User: The target is a DUF3224 domain-containing protein from Sphingomonas.

Target sequence: MQPHIRAIVVASAHAFVIRKKVAGLYDHTAARHLRIAAEALGEHLQGYDGDRDARFGGSLPDLHDAREGTSVHIEIDGDAARGYDRGSAGHFSATVSEQRVQLYDHAEGTWFSFEVQTA

Starting nanobody, numbered sequentially: EVQLVESGGRLVRTGGSLRLSCAASGLTFTKNMASWFRQAPGKEREVVADIMWDGSITWHADFVKGRFTISRDNAKNTVYLQMNSLKPEDTAVYYCARYSFVGIRGSIHWGQGTQVTVSS

This is the structural model for those sequences.
């Protein structure tokens, strides 16, 4: 899964589970802040990636990245999210808490950890 | 403070045209991508069109392609949606959205919406 798709998945999962506005991410693997904004209203996700100037979002279970035209299938169950990235055919699973998202990327075979800034 | 005000929504007949406006205060268009969304009763909000800060790139959803055109006038700090060949299915509240960052912290700004009703 591409790094920017992981960021979309993480922000979206957090917005749906916690129902607070995502104002940014810290990527512990890349050791950098990501300029991501996201919010959920019902089953709709509205998101923007400021580093790529790209809108993302959609209605569950389907999210789209407007810049690349790829889509992500995501299902939310409690504090968990799972699905796959149609662009890479890679599966993922995530656990969401108030301040963090732990994401397993099956294509990379490793964990990614993100800290979430909320508005 | 950022304020977004949509206007131009009204009742029109099938096949008619409207121009929606989204005026902003407290932001400059030169640094903010903008979008139009719509929400019909009982449905989820959906994206209609996007425009880059300088107007260089636009995107339109397939269900409005060829009928709606997003544009902007940065001197007036305003984004437009020209809506032609309107159908009853276009009936919705139309919202504009703008995206901003203050340092690393991002925000999505919404207007209050303008009602478009298309009669058969």
């Amino acid at each position: 899964m591409q790094p920017h798709i992981r960021a979309i998945v993480v922000a979206s999962a957090h917005a749906f589970v916690i129902r607070k506005k995502v104002a940014g991410l810290y990527d512990h693997t890349a050791a950098r802040h990501l300029r991501i904004a996201a919010e959920a209203l019902g089953e709709h996700l509205q998101g923007y990636d400021g580093d790529r100037d790209a809108r993302f979002g959609g209605s569950l279970p389907d999210l789209h990245d407007a810049r690349e035209g790829t889509s992500v299938h995501i299902e939310i169950d409690g504090d968990a999210a799972r699905g796959y990235d149609r662009g890479s055919a890679g599966h993922f699973s995530a656990t969401v808490s108030e301040q963090r998202v732990q994401l397993y990327d099956h294509a990379e075979g490793t964990w990614f950890s993100f800290e979430v800034q909320t508005a | 403070e950022v304020q977004l005000v949509e206007s131009g929504g009204r009742l029109v007949r099938t096949g008619g045209s409207l121009r929606l406006s989204c005026a902003a205060s407290g932001l400059t268009f030169t640094k903010n991508m903008a979008s139009w969304f719509r929400q019909a009763p009982g449905k989820e909000r959906e994206v209609v069109a996007d425009i880059m800060w300088d107007g260089s790139i636009t995107w339109h959803a397939d269900f409005v392609k060829g009928r709606f055109t997003i544009s902007r006038d940065n001197a007036k700090n305003t984004v437009y949606l020209q809506m032609n060949s309107l159908k009853p299915e276009d009936t919705a509240v139309y919202y504009c959205a703008r995206y901003s960052f203050v340092g690393i912290r991002g925000s999505i700004h919404w207007g209050q919406g303008t009602q478009v009703t298309v009669s058969s």

All structures and binding outcomes here are computed predictions, not measurements.

What does Asp50Tyr + Gly103Asp + Arg105Gln do to the nanobody? Asp50 forms a salt bridge with target Arg55, Gly103 grazes target Arg35, and Arg105 hydrogen-bonds to the backbone of target Thr118.

Advisor: It is predicted to impair binding greatly. No reliable bound arrangement emerges, and this mutant cannot separate the three changes.

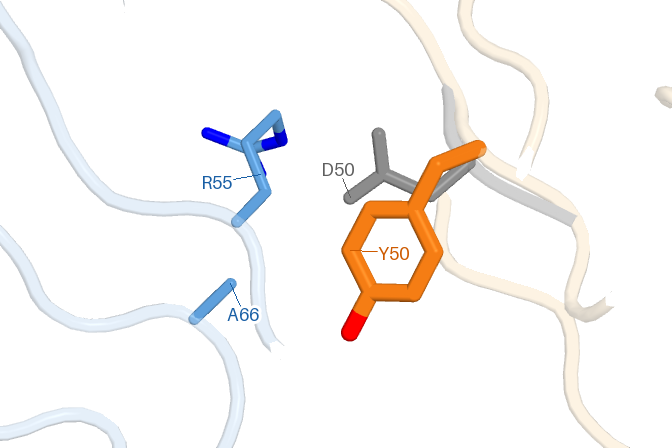
Asp50Tyr overlaid on the earlier pose, with the old side chain gray, the new one orange, and target Arg55 and Ala66 blue. In every panel, a dashed line is a polar contact in that particular model; the text goes by what most predictions agree on, which may be fewer bonds.

User: What about Ser35Asp in CDR1, where serine only brushes target Arg55?

Advisor: That is a predicted loss. Aspartate forms a salt bridge with Arg55, but binder Ile108 and Trp110 lose contact with target Glu39, which may outweigh it.

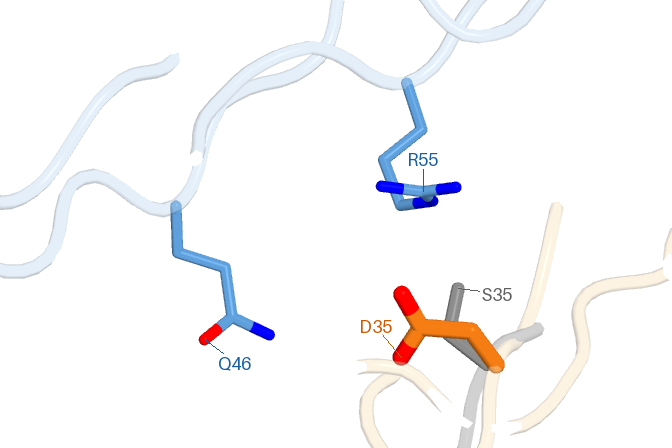
Ser35Asp beside target Gln46 and Arg55.

User: And Ser107Ile in CDR3? This serine lightly touches target Ala37.

Advisor: The predicted loss is large, with no dependable placement of the nanobody. A branched hydrophobic side chain may fit this part of the loop poorly.

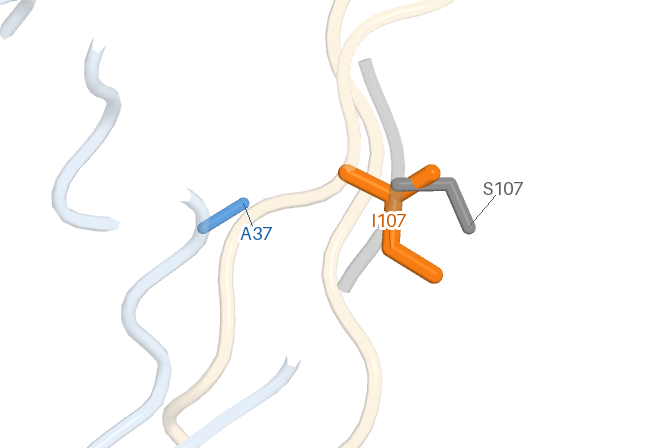
Ser107Ile overlaid on the earlier pose, near target Ala37.

User: How does Asp50Tyr fare alone, at the CDR2 salt bridge to target Arg55?

Advisor: It is predicted to impair binding severely, leaving no credible complex. Neutral, bulky tyrosine probably cannot replace the charge pairing.

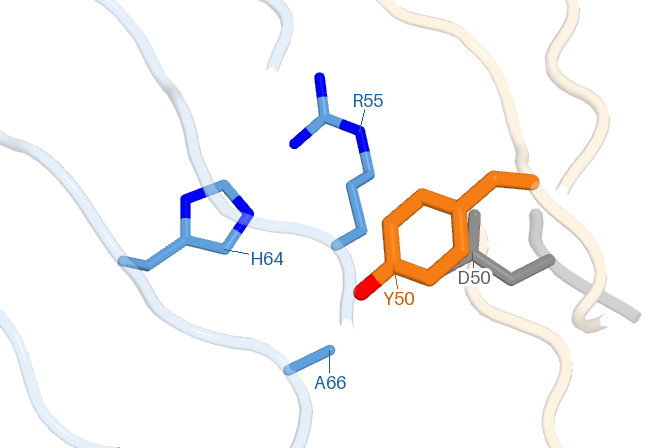
Asp50Tyr with target Arg55, His64 and Ala66.

User: Met33 in CDR1 rests against target Tyr48. What does Met33Gln do?

Advisor: It brings a large predicted loss and an uncertain binding position. Glutamine is similar in length but polar, so it likely suits the aromatic ring less well.

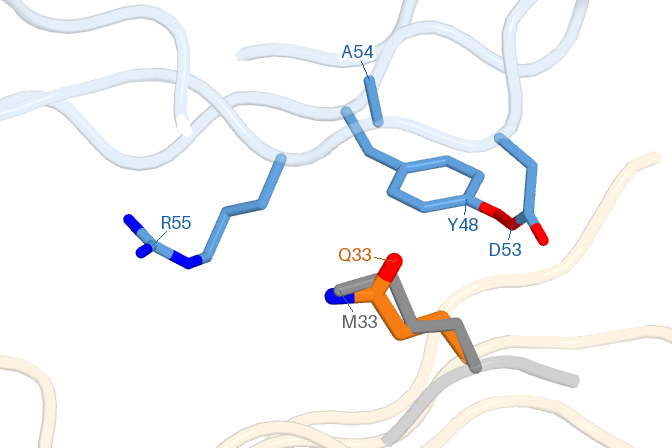
Met33Gln with target Tyr48, Asp53 and Arg55.

User: What about Met52Asn + Phe101Trp + Ile108Lys? Met52 touches target Asp53; Phe101 meets target Arg35, Ile36, Tyr48 and Gly50; Ile108 lies against target Ala37, Ala38, Glu39 and Gln46.

Advisor: Together they are predicted to impair binding greatly, and no clear interface forms. Enlarging residue 101 or charging residue 108 could disrupt packing, but neither is isolated.

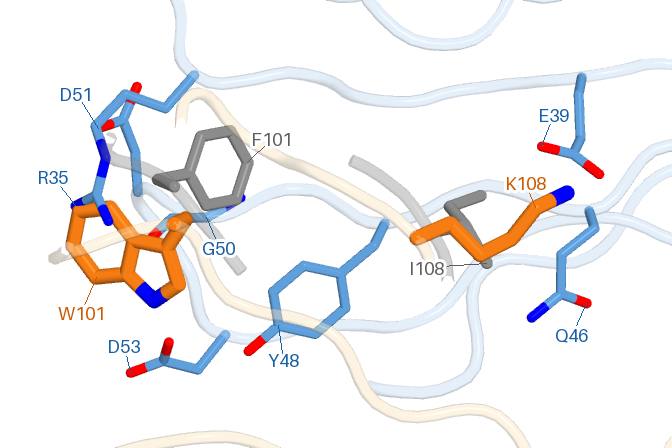
Phe101Trp and Ile108Lys overlaid on the earlier pose, near target Arg35, Glu39, Gln46 and Tyr48.

User: And Met33Ile + Tyr99Ile + Gly106Tyr? Met33 and Tyr99 touch target Tyr48, Tyr99 hydrogen-bonds to target Gln46, and Gly106 shares a backbone hydrogen bond with target Ala23.

Advisor: A large loss is predicted, without a trustworthy pose. The missing hydroxyl at 99 or added bulk at 106 may contribute.

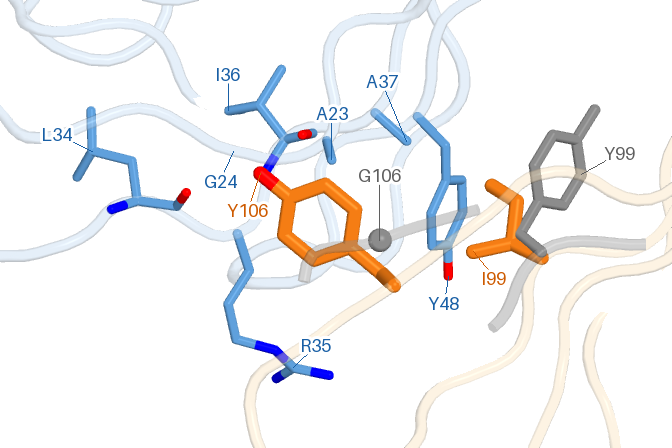
Gly106Tyr and Tyr99Ile overlaid on the earlier pose, near target Ala23, Arg35 and Tyr48.

User: Ile104 in CDR3 leans on target His33. What happens with Ile104Tyr?

Advisor: It is predicted to improve binding and becomes the best design so far. Tyrosine keeps His33 and also reaches target Arg35, probably because its broad ring packs well against flat histidine and arginine groups.

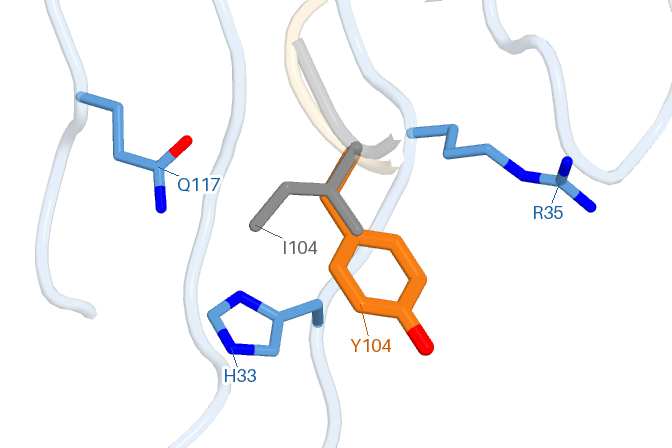
Ile104Tyr with target His33, Arg35 and Gln117.

User: From there, what about Met33Ala + Tyr104Ile + Ser107Asp? Met33 now contacts target Tyr48, Asp53 and Arg55, Tyr104 meets target His33 and Arg35, and Ser107 skims target Ala37.

Advisor: This mutant shows a large predicted loss. Ala33 keeps only Tyr48, and Ile104 only His33. Asp107 gains a salt bridge with target Lys21, apparently too little to offset the reduced packing.

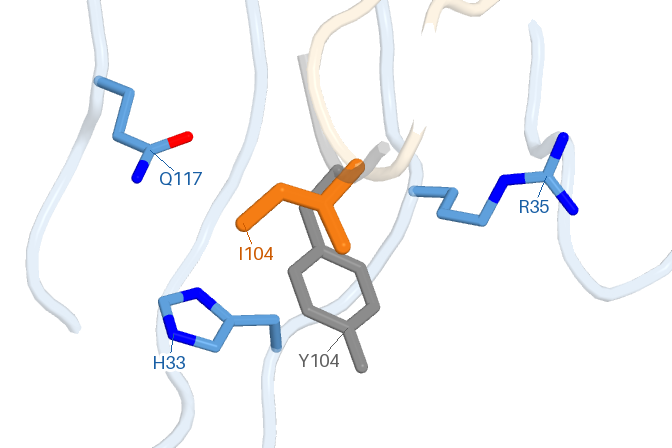
Tyr104Ile with target His33, Arg35 and Gln117.

User: And Gly106Leu alone, where the backbone bonds to target Ala23?

Advisor: It is predicted to impair binding sharply, with no settled pose. Glycine's small size or flexibility probably helps the loop lie against the target strand.

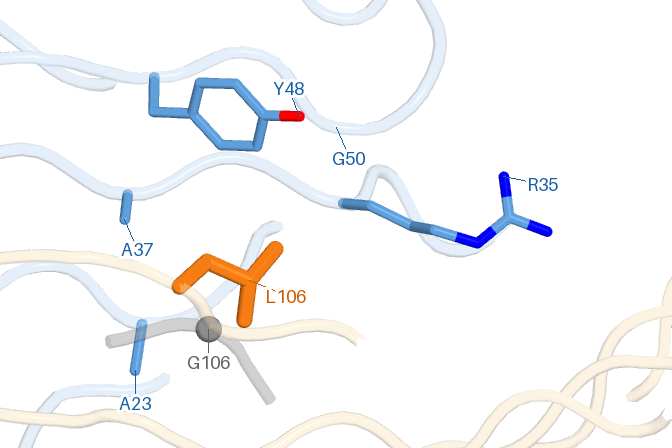
Gly106Leu with target Ala23, Arg35 and Tyr48.

User: What does Phe29Ser + Met52Asn do? Phe29 in CDR1 has no consistent target contact, and Met52 in CDR2 now just grazes target Asp53 and Arg67.

Advisor: It gives a predicted gain, so both changes join Tyr104 in the best design so far. Ser29 makes no lasting contact and Asn52 only brushes Asp53, so the contacts do not explain the result.

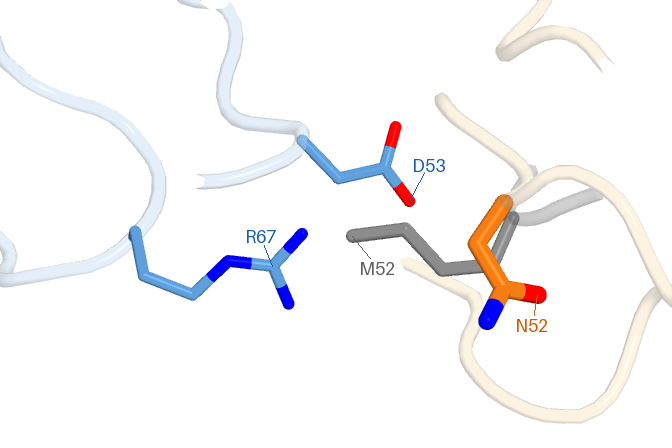
Met52Asn with target Asp53 and Arg67.

User: How about Phe101Met, where the CDR3 ring sits among target Arg35, Ile36, Tyr48 and Gly50?

Advisor: Predicted binding is essentially unchanged, and Phe101 stays. Methionine reaches the same residues, suggesting that hydrophobic bulk matters more here than aromaticity.

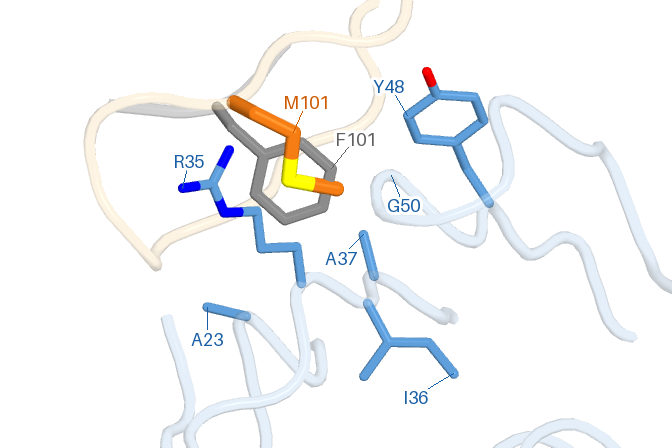
Phe101Met with target Arg35, Ile36, Tyr48 and Gly50.

User: And Gly103Pro + Tyr104Gln? The Gly103 backbone now hydrogen-bonds to target Arg35, while Tyr104 covers target His33 and Arg35.

Advisor: The pair is predicted to impair binding. Pro103 holds no stable contact and Gln104 retains only His33, so losing Arg35 at both positions is a likely cause.

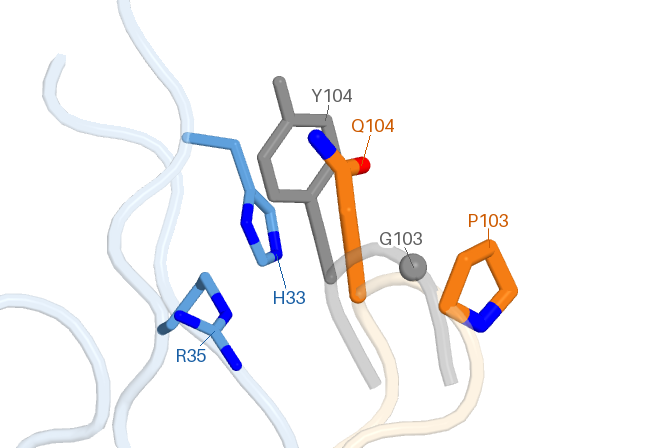
Tyr104Gln and Gly103Pro with target His33 and Arg35.

User: What about Tyr99Gln + Tyr104Ser + Arg105Tyr? Tyr99 touches target Tyr48, Tyr104 meets target His33 and Arg35, and Arg105 contacts target Ala23 and the Thr118 backbone.

Advisor: The predicted loss is large, and the nanobody cannot be placed reliably. Removing two aromatic rings plausibly costs packing, though each change's share is unknown.

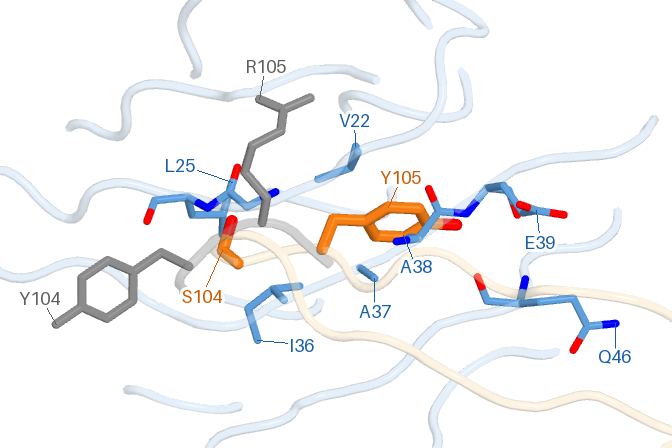
Tyr104Ser and Arg105Tyr overlaid on the earlier pose, with target Val22, Gly24, Ile36 and Glu39.

User: And Met33Tyr + Ile57Tyr + Trp59Asp? Met33 lies against target Tyr48, Asp53 and Arg55. In CDR2, Ile57 skims target Arg67 and Trp59 skims target Arg55.

Advisor: This mutant is predicted to improve binding and becomes the best design so far. Tyr33 keeps the same partners, Tyr57 packs against Arg67 and hydrogen-bonds to the backbone of target Ala66, and Asp59 has no persistent contact. Binder Glu44 also bonds to target Ser59, and binder Tyr99 reaches Arg55. The added contacts may explain the gain, but no single change can be credited.

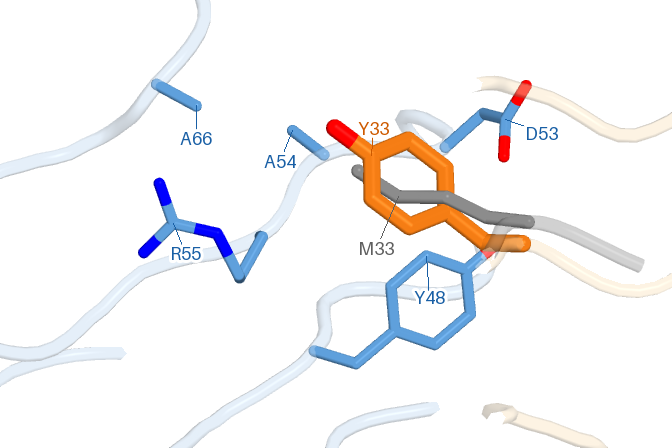
Met33Tyr with target Tyr48, Asp53 and Arg55.

User: What does Tyr99Ile + Phe101Asp + Gly106Met do? Tyr99 contacts target Gln46, Tyr48 and Arg55; Phe101 meets target Arg35, Ile36, Tyr48 and Gly50; Gly106 bonds to target Ala23.

Advisor: It produces a large predicted loss. Ile99 keeps only Tyr48, Asp101 trades its packing for a salt bridge with Arg35, and binder Gly103 and Tyr104 lose that arginine. Met106 retains the backbone bond and adds packing, so a side chain can fit there, though perhaps at its neighbors' expense.

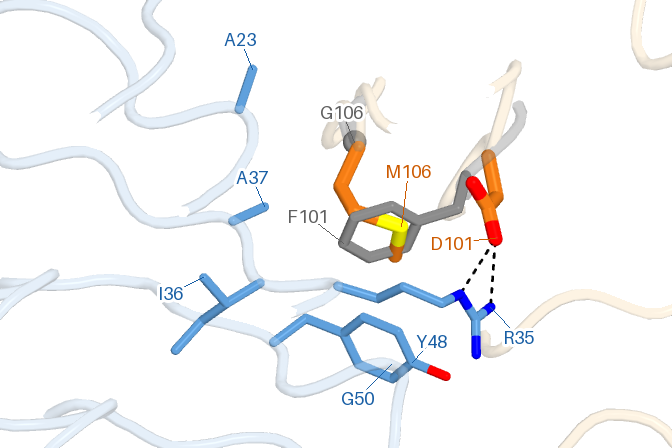
Gly106Met and Phe101Asp with target Ala23, Arg35, Ile36 and Tyr48.

User: Which design is best overall?

Advisor: The one carrying Phe29Ser + Met33Tyr + Met52Asn + Ile57Tyr + Trp59Asp + Ile104Tyr, a large predicted gain over the start, with a confidently modelled interface.

Its sequence: EVQLVESGGRLVRTGGSLRLSCAASGLTSTKNYASWFRQAPGKEREVVADINWDGSYTDHADFVKGRFTISRDNAKNTVYLQMNSLKPEDTAVYYCARYSFVGYRGSIHWGQGTQVTVSS

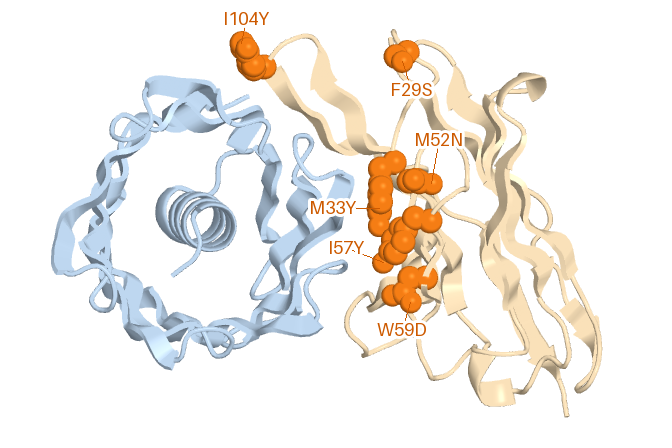
The whole complex, with the target pale blue, the binder pale orange and side chains that differ from the start as orange spheres.

User: What does this target want from a binder?

Advisor: The predictions favor broad packing across its strands, with binder Asp50 pairing with target Arg55. Around target Tyr48, they favor tyrosine or methionine at binder position 33, tyrosine at 99, and phenylalanine or methionine at 101. Binder Tyr104 spans target His33 and Arg35, while glycines at 103 and 106 supply backbone hydrogen bonds. Binder Phe37, Ile108 and Trp110 cover target Gln46, and binder Tyr57 extends the interface to target Arg67, though its benefit is seen only in combination.

The predictions argue against tyrosine at binder position 50, glutamine at 33, leucine at 106 and isoleucine at 107. They also disfavor salt bridges gained at the cost of existing contacts: aspartates at 35, 101 and 107 each form one, yet all belong to mutants with predicted losses.